The target is a polyketide cyclase/dehydrase/lipid transport protein from Pseudokineococcus, or possibly one domain of it. The site is a face of β-strands, with small hydrophobic side chains among charged ones, bordered by a loop.

Target sequence: MRVVVEVVARRPAPVVWRHLTDWPWQSASIPLTRVLSTGPASFVGRTAVLGVGFDDPMDVVRRQDPTAGAPADGAREGVAVLAKRGSVVRGSAAVRVVPLTPGSCLVVWGEDVDVLPRRLPRALARPLDRLLAVPAWWGLRGVVVDMVRRVEAERPEPLEA

The binder is a nanobody with this starting sequence: QVQLQESGGGLVQAGGSLRLSCAASGSDFDFTAFGWYRQAPGKQREFVAISPSTNGVYAGSVKGRFTISRDNAKNTVYLQMNSLEPEDTAVYYCNVLSIFDKYWGQGTQVTVSA

The two are predicted to dock like this:
């Protein structure tokens, strides 16, 4: 199952990147979920209702920090590639922050994951993936939009340029 | 694995219009955003427009004159350029962004004469 969302942020890429890659900071935007750091390049999304839930452990397998400025100034995009190692959700995710102007960037959040990867025959997995993709897209988009709005609500920081 | 083919460039007088096209082909069609960049002689490549899944975003110098659009059935993005000025003279590059990768076209020349 592949889900991708794109959201324009009205803040410099390094500012947006700093918040998004402070992984526990995401918790306030993800319903019923706490994001916890588990090491220098690892974290877990813990989703639970009334003590029943699952963990989504992730490793950062590739990271490139963005630079300040615009593409005309040689500004570099931020990229984080995540490996999802859980039993409920497994696959990969990527977060990209692409500079557009000195004061704006595009946030791209993609997930390419299997849900319950050892429970379903292949004949059922394909139709289920198609059925789940639309709700998953809306859910992910809502989360990313909220994250961007939280960054935009903060006072500008002097780390740009 | 992904190839981009720009077309629609050429010579036009100031105040005229051009429509650029960029067709994507290959085995990997999971694209998140299409964009247009341009490079004038002696300058660095600059952002022109990007079309995520919703509204387009534009550089200030082209806002109101240029419109980016998509035809997902054809895997094609367009850049409608109106009210062209000599300062718009450049090689225009198509760009597509997937989850993990970024792809560039070969470029198409746009020349705006006074």
């Amino acid at each position: 199952m592949r889900v991708v969302v794109e959201v324009v942020a009205r803040r410099p890429a390094p500012v947006v990147w700093r918040h998004l890659t402070d992984w526990p900071w995401q918790s306030a935007s993800i319903p019923l979920t706490r994001v916890l750091s588990t090491g220098p390049a690892s974290f877990v999304g813990r989703t639970a209702v009334l003590g029943v839930g699952f963990d989504d452990p992730m490793d950062v397998v590739r990271r490139q920090d963005p630079t300040a400025g615009a593409p005309a100034d040689g500004a570099r995009e931020g990229v984080a590639v995540l490996a999802k190692r859980g039993s409920v959700v497994r696959g990969s995710a990527a977060v990209r922050v692409v500079p557009l102007t000195p004061g704006s960037c595009l946030v791209v959040w993609g997930e390419d994951v299997d849900v319950l990867p050892r429970r379903l025959p292949r004949a059922l997995a394909r139709p289920l993936d198609r059925l789940l993709a639309v709700p998953a897209w809306w859910g992910l988009r809502g989360v990313v939009v909220d994250m961007v709005r939280r960054v935009e609500a903060e006072r500008p920081e002097p780390l740009e340029a | 694995q992904v190839q981009l083919q720009e077309s629609g460039g050429g010579l036009v007088q100031a105040g005229g219009s051009l429509r650029l096209s960029c067709a994507a082909s290959g085995s990997d069609f999971d694209f998140t955003a299409f964009g247009w960049y341009r490079q004038a002689p002696g300058k660095q490549r600059e952002f022109v427009a990007i079309s995520p899944s919703t509204n387009g975003v534009y550089a200030g110098s082209v806002k109101g004159r240029f419109t980016i659009s998509r035809d997902n059935a054809k895997n094609t993005v367009y850049l409608q350029m109106n009210s062209l000025e000599p300062e718009d003279t450049a090689v225009y590059y198509c760009n597509v962004l997937s989850i993990f990768d970024k792809y560039w076209g070969q470029g198409t020349q746009v020349t705006v004469s006074a």

Residues are numbered sequentially along each chain, without an antibody scheme. Every structure here, and every verdict on whether binding rises, falls or holds, comes from calculation rather than experiment. Each round mutates the reference, the best design so far.

## Round 1: P52I+L97K

The nanobody's P52, in CDR2, rests against target E6 and L106, while its L97, in CDR3, lies against target R96. What does P52I+L97K do?

Computed binding goes down, and no reliable complex emerges. Lysine beside R96 may be repelled, but losing the rigid proline could also matter.

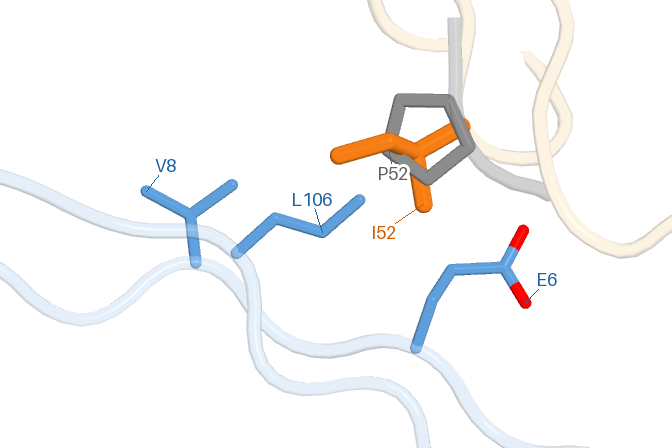
P52I near target E6, V8 and L106, with the old side chain gray, the new one orange and target residues blue. Throughout, dashed lines are the polar contacts of just the one model drawn; only those that persist from model to model count as bonds in the text.

## Round 2: I99H

In CDR3, I99 contacts target V4, A94 and G110. Can a histidine take its place?

The calculation disfavors I99H and cannot place the nanobody with confidence. A polar ring probably suits this nonpolar patch less well than isoleucine does.

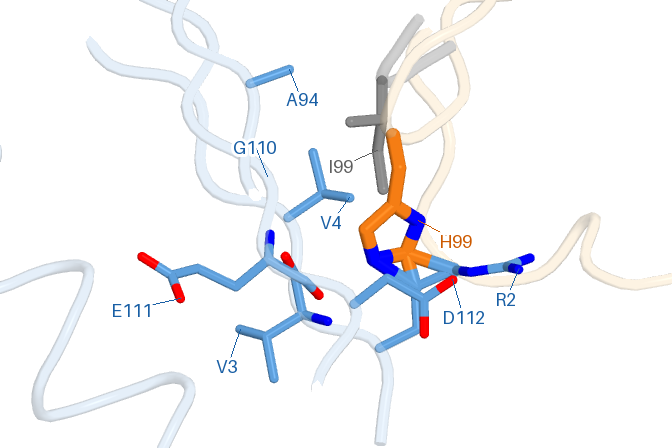
I99H with target V4, A94 and G110.

## Round 3: F100W

The neighboring F100 sits on target V81 and A94. How does the larger ring of F100W fare?

Computed binding is about unchanged, so the reference keeps F100. Tryptophan covers the same two residues, while I99 trades target V4 for V108 and W109. The patch seems to accept either aromatic ring.

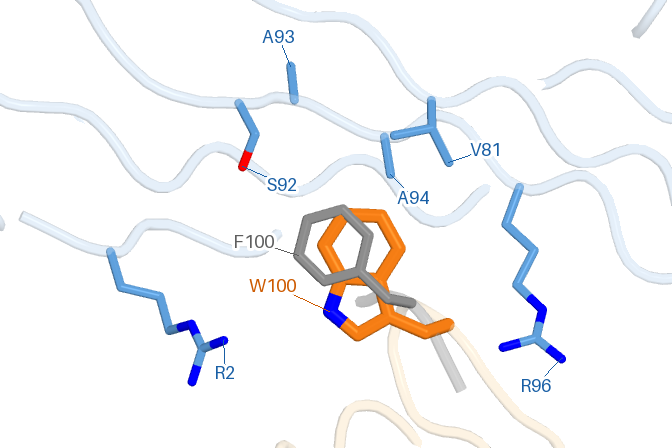
F100W with target V81, S92, A93 and A94.

## Round 4: T32I+L97R

T32, in CDR1, touches target V4, and L97 meets target R96. What follows from T32I+L97R?

The pair is disfavored by the calculation, and its placement is uncertain. This again puts a positive charge near R96, although isoleucine at 32 may share the blame.

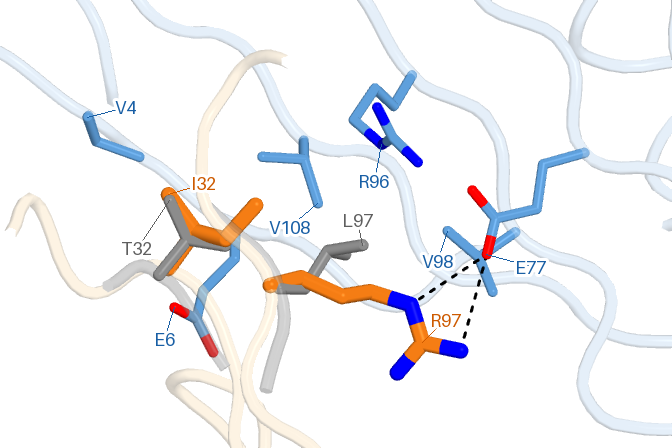
T32I+L97R with target V4, E6, R96 and V98.

## Round 5: T32I+I99V

T32 and I99 both touch target V4, and I99 also reaches A94 and G110. What if T32I+I99V enlarges one and trims the other?

Computed binding falls, with no dependable model of the complex. Crowding at 32 and thinner packing at 99 are both possible causes.

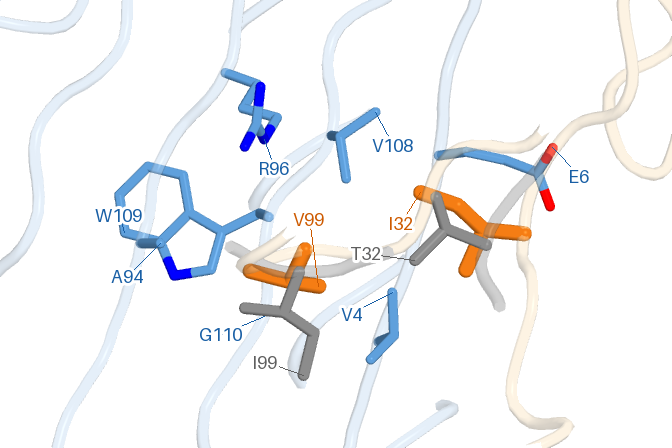
T32I+I99V with target V4, A94 and G110.

## Round 6: T32K+F100I

T32 lies on target V4, and F100 on target V81 and A94. How does the interface respond to T32K+F100I?

The calculation disfavors it and settles on no clear arrangement. A charge beside a valine and the loss of a broad ring could each be costly.

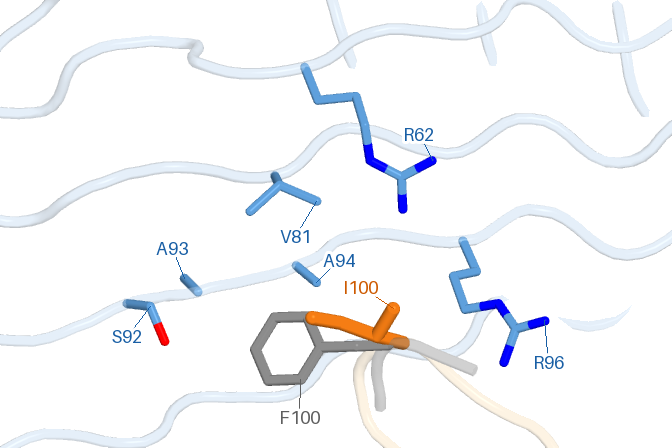
F100I, from T32K+F100I, with target V81, A93 and A94.

## Round 7: F100T

F100T alone replaces the ring over target V81 and A94 with a small, polar side chain. Is threonine enough?

Computed binding drops, and the docking is unreliable. Since tryptophan is tolerated, the likely need is a large hydrophobic surface to cover these small target residues.

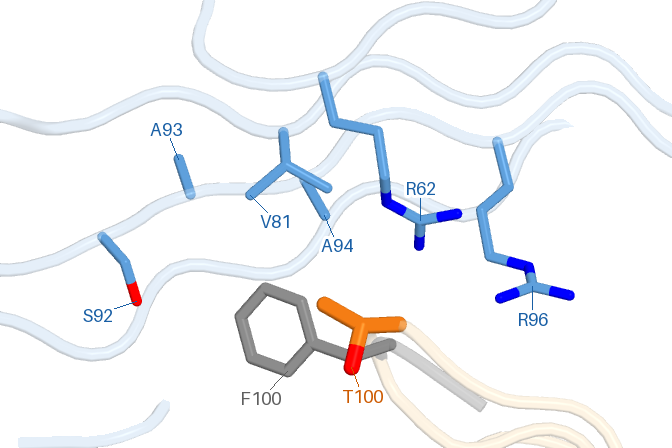
F100T with target V81, S92 and A94.

## Round 8: S53A+F100I

S53, in CDR2, hydrogen-bonds to target E6 through both backbone and side chain, while F100 covers target V81 and A94. Where does S53A+F100I lead?

It is disfavored by the calculation, without a trustworthy structure. Alanine has no hydroxyl to offer E6, but the ring at 100 is gone too, so the serine's own worth remains unknown.

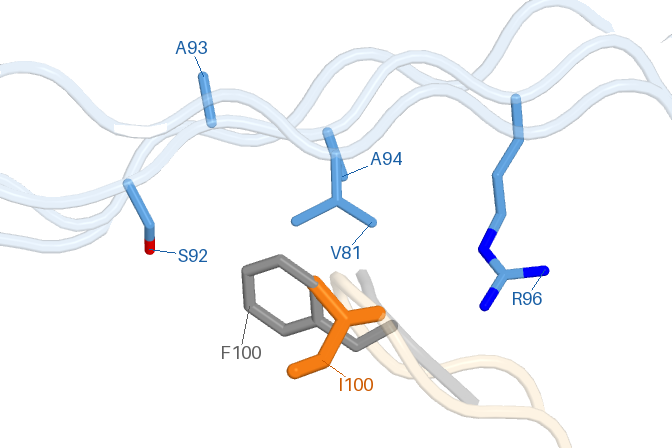
F100I, from S53A+F100I, with target V81, A94 and R96.

## Round 9: F100N+D101E

Next to F100, with its contacts to target V81 and A94, the nanobody's D101 only grazes target R96. What comes of F100N+D101E?

Computed binding goes down, and the nanobody's position is unresolved. A longer acid might reach R96, but any such benefit is probably outweighed by putting a polar amide on the hydrophobic patch.

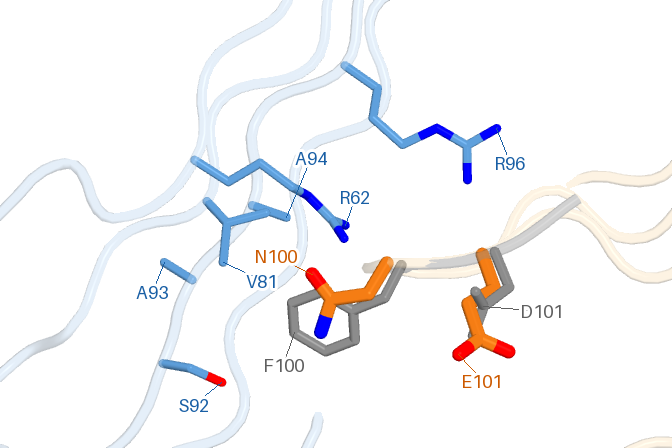
F100N+D101E with target V81, A94 and R96.

## Round 10: T32V+P52L

T32 contacts target V4, and P52 contacts target E6 and L106. How does T32V+P52L compare?

It is favored by the calculation and becomes the reference. V32 touches target E6 and V108 as well as V4, and L52 keeps the proline's partners. The nanobody's D30 gains a salt bridge to target R2, while Y37 loses target P71 and L97 loosens from R96.

Valine has threonine's shape with a methyl in place of the hydroxyl, which plausibly suits the target's valines. Neither mutation is tested alone, so the credit stays with the pair.

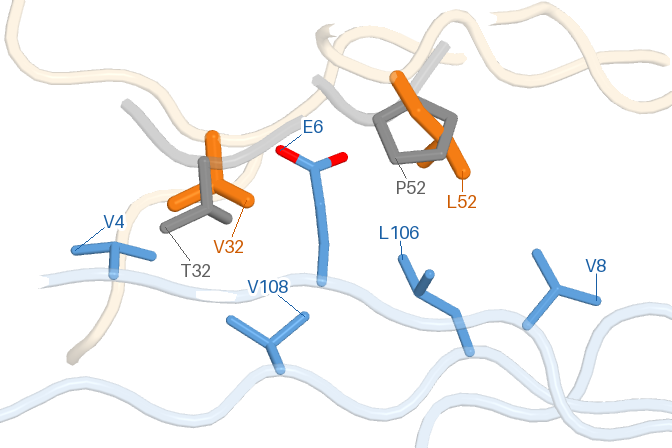
T32V+P52L with target V4, E6, L106 and V108.

## Round 11: L97G

L97 now only brushes target R96, V98 and L106. What happens when L97G removes its side chain?

Computed binding falls sharply, and no convincing complex forms. Such light contacts do not explain so large a loss. Leucine may support the shape of CDR3, which glycine would leave more flexible.

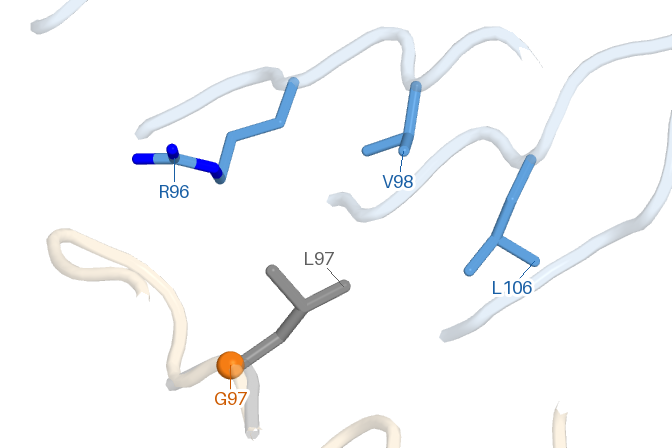
L97G with target R96, V98 and L106.

## Round 12: V32L+D101L

V32 nestles against target V4, E6 and V108, and D101 is at the edge of target R96. What do the two leucines of V32L+D101L bring?

The calculation disfavors them. L32 loses V4 and V108 and only skims E6, while L101 remains marginal to R96. Leucine may fit poorly where the shorter valine sits, though the lost charge at 101 could contribute.

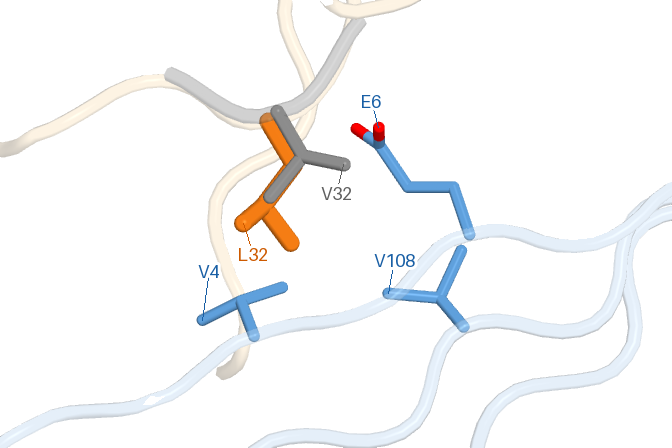
V32L, from V32L+D101L, with target V4, E6 and V108.

## Round 13: V32R+V57R

V32 has target E6 among its partners, along with V4 and V108. V57, in CDR2, lightly touches target V8 and L100. Do the arginines of V32R+V57R suit these spots?

Computed binding declines, and the complex cannot be modelled reliably. Despite the nearby acid, both positions face mostly hydrophobic surface, probably a poor home for long, charged side chains.

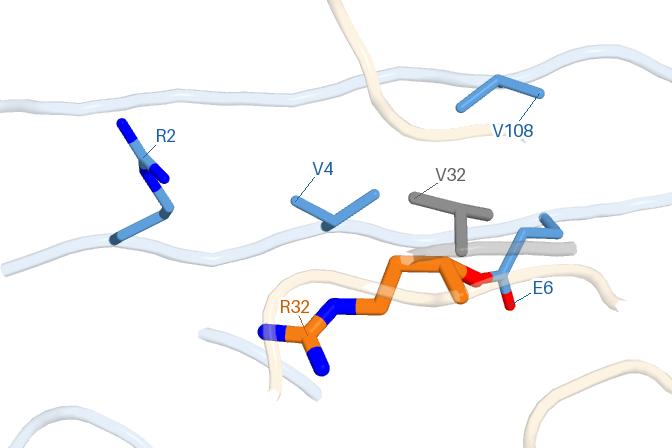
V32R, from V32R+V57R, with target V4, E6 and V108.

## Round 14: D30Y+I99V

D30, in CDR1, forms a salt bridge with target R2, and I99 contacts target V4 and G110. What is the effect of D30Y+I99V?

The pair is disfavored by the calculation. Y30 lies against V4, while V99 touches V4, A94 and G110 and makes a backbone hydrogen bond to R96. The lost salt bridge may outweigh these additions, but the shorter side chain at 99 cannot be ruled out.

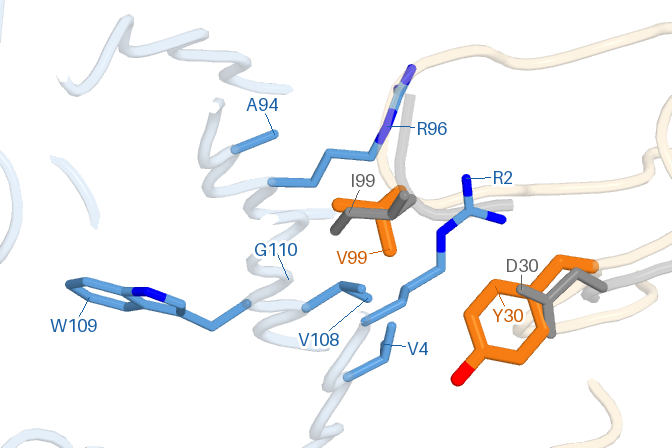
D30Y+I99V with target R2, V4, A94, R96 and G110.

## Round 15: V57I+D101I

V57 has slight contact with target V8 and L100, as D101 does with target R96. How does the added hydrophobic bulk of V57I+D101I play out?

Computed binding goes down. I57 settles against V8 and L97 regains R96, while I101 still hardly meets the arginine. These contacts do not account for the decline, though 101 may prefer a polar residue.

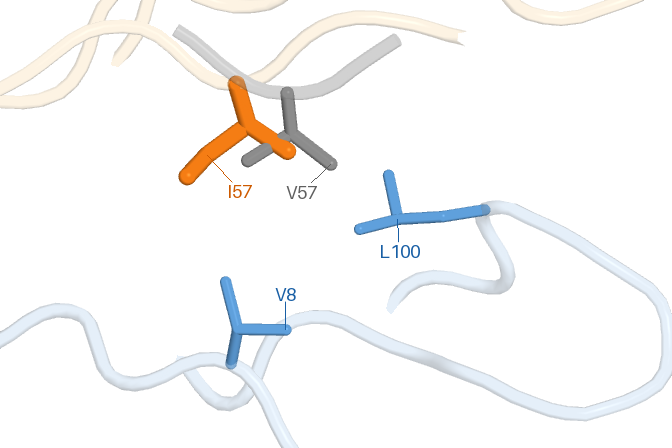
V57I, from V57I+D101I, with target V8 and L100.

## Round 16: L97F

L97 sits within loose reach of target R96, V98 and L106. What does the ring of L97F make of that space?

The calculation disfavors it, even though F97 makes firm contact with V98. With glycine also disfavored, leucine's size and shape may matter more to the loop than to direct contact.

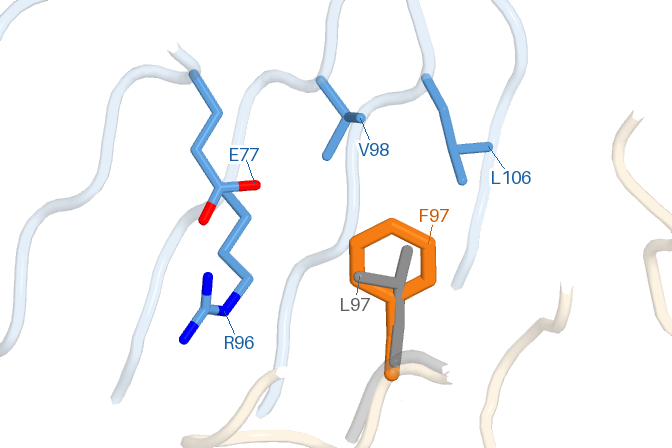
L97F with target R96, V98 and L106.

## Round 17: D101N+K102S

In CDR3, D101 grazes target R96 and K102 forms a salt bridge with target E77. What happens when D101N+K102S removes both charges?

Computed binding goes up, and both mutations enter the reference. S102 only brushes E77 and R96, but N101 and S98 each gain a backbone hydrogen bond to R96. F100 adds target A93, while V32 loses V108. The loop seems to settle better along the strand, repaying the lost salt bridge, though the two mutations' shares cannot be separated.

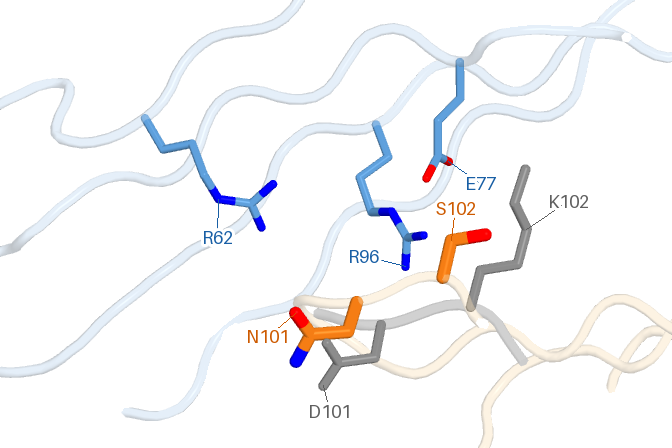
D101N+K102S with target R62, E77 and R96.

## Round 18: F29E

F29, in CDR1, has no lasting contact with the target. Does F29E make any difference?

It is favored by the calculation and is carried forward. E29 makes no steady contact either, and V32 loses its touch on target E6, so the contacts offer no explanation. An effect on the loop's shape or charge is possible.

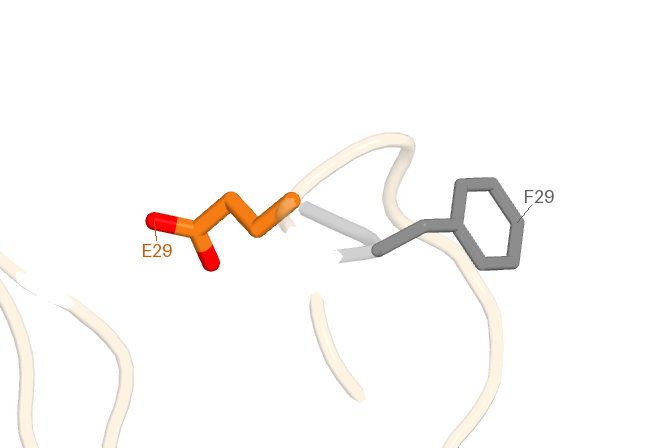
F29E, with no target residue close enough to be drawn.

## What the target wants

The best design carries F29E+T32V+P52L+D101N+K102S. Its computed binding is far better than the start's, and its predicted interface is moderately confident.

Final sequence: QVQLQESGGGLVQAGGSLRLSCAASGSDEDFVAFGWYRQAPGKQREFVAISLSTNGVYAGSVKGRFTISRDNAKNTVYLQMNSLEPEDTAVYYCNVLSIFNSYWGQGTQVTVSA

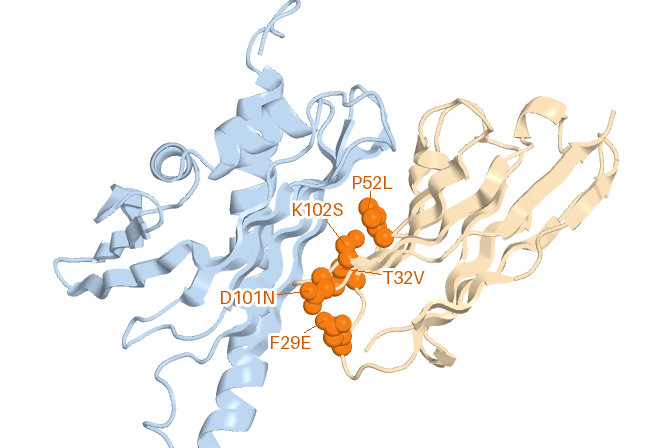
The whole final complex, with the target pale blue, the nanobody pale orange and the side chains that differ from the start as orange spheres.

The predictions favor a hydrophobic CDR3 tip on the target's strands. Position 100 needs an aromatic ring, phenylalanine or tryptophan, over target V81 and A94; the final F100 also reaches S92, A93 and D112. Position 99 does best with isoleucine beside target V4 and G110, and position 97 with leucine. Neutral, polar N101 and S102 are favored together, with S98 and N101 making backbone hydrogen bonds to target R96.

In CDR1, the favored design has a compact valine at 32 against target V4, an acid at 30 paired with target R2, and glutamate at 29, away from the target. In CDR2, L52 lies on target E6 and L106, and S53 hydrogen-bonds to E6. The framework, never mutated here, completes the modelled interface: F47 rests on target L100, Y37 hydrogen-bonds to the backbone of target P99, and Q44 to that of A70 and P71.

The calculations argue most directly against threonine at 100, histidine at 99, and phenylalanine or especially glycine at 97. Evidence from paired mutations also cautions against larger residues at 32, positive charges at 32, 57 or 97, hydrophobic residues at 101, and other nonaromatic residues at 100.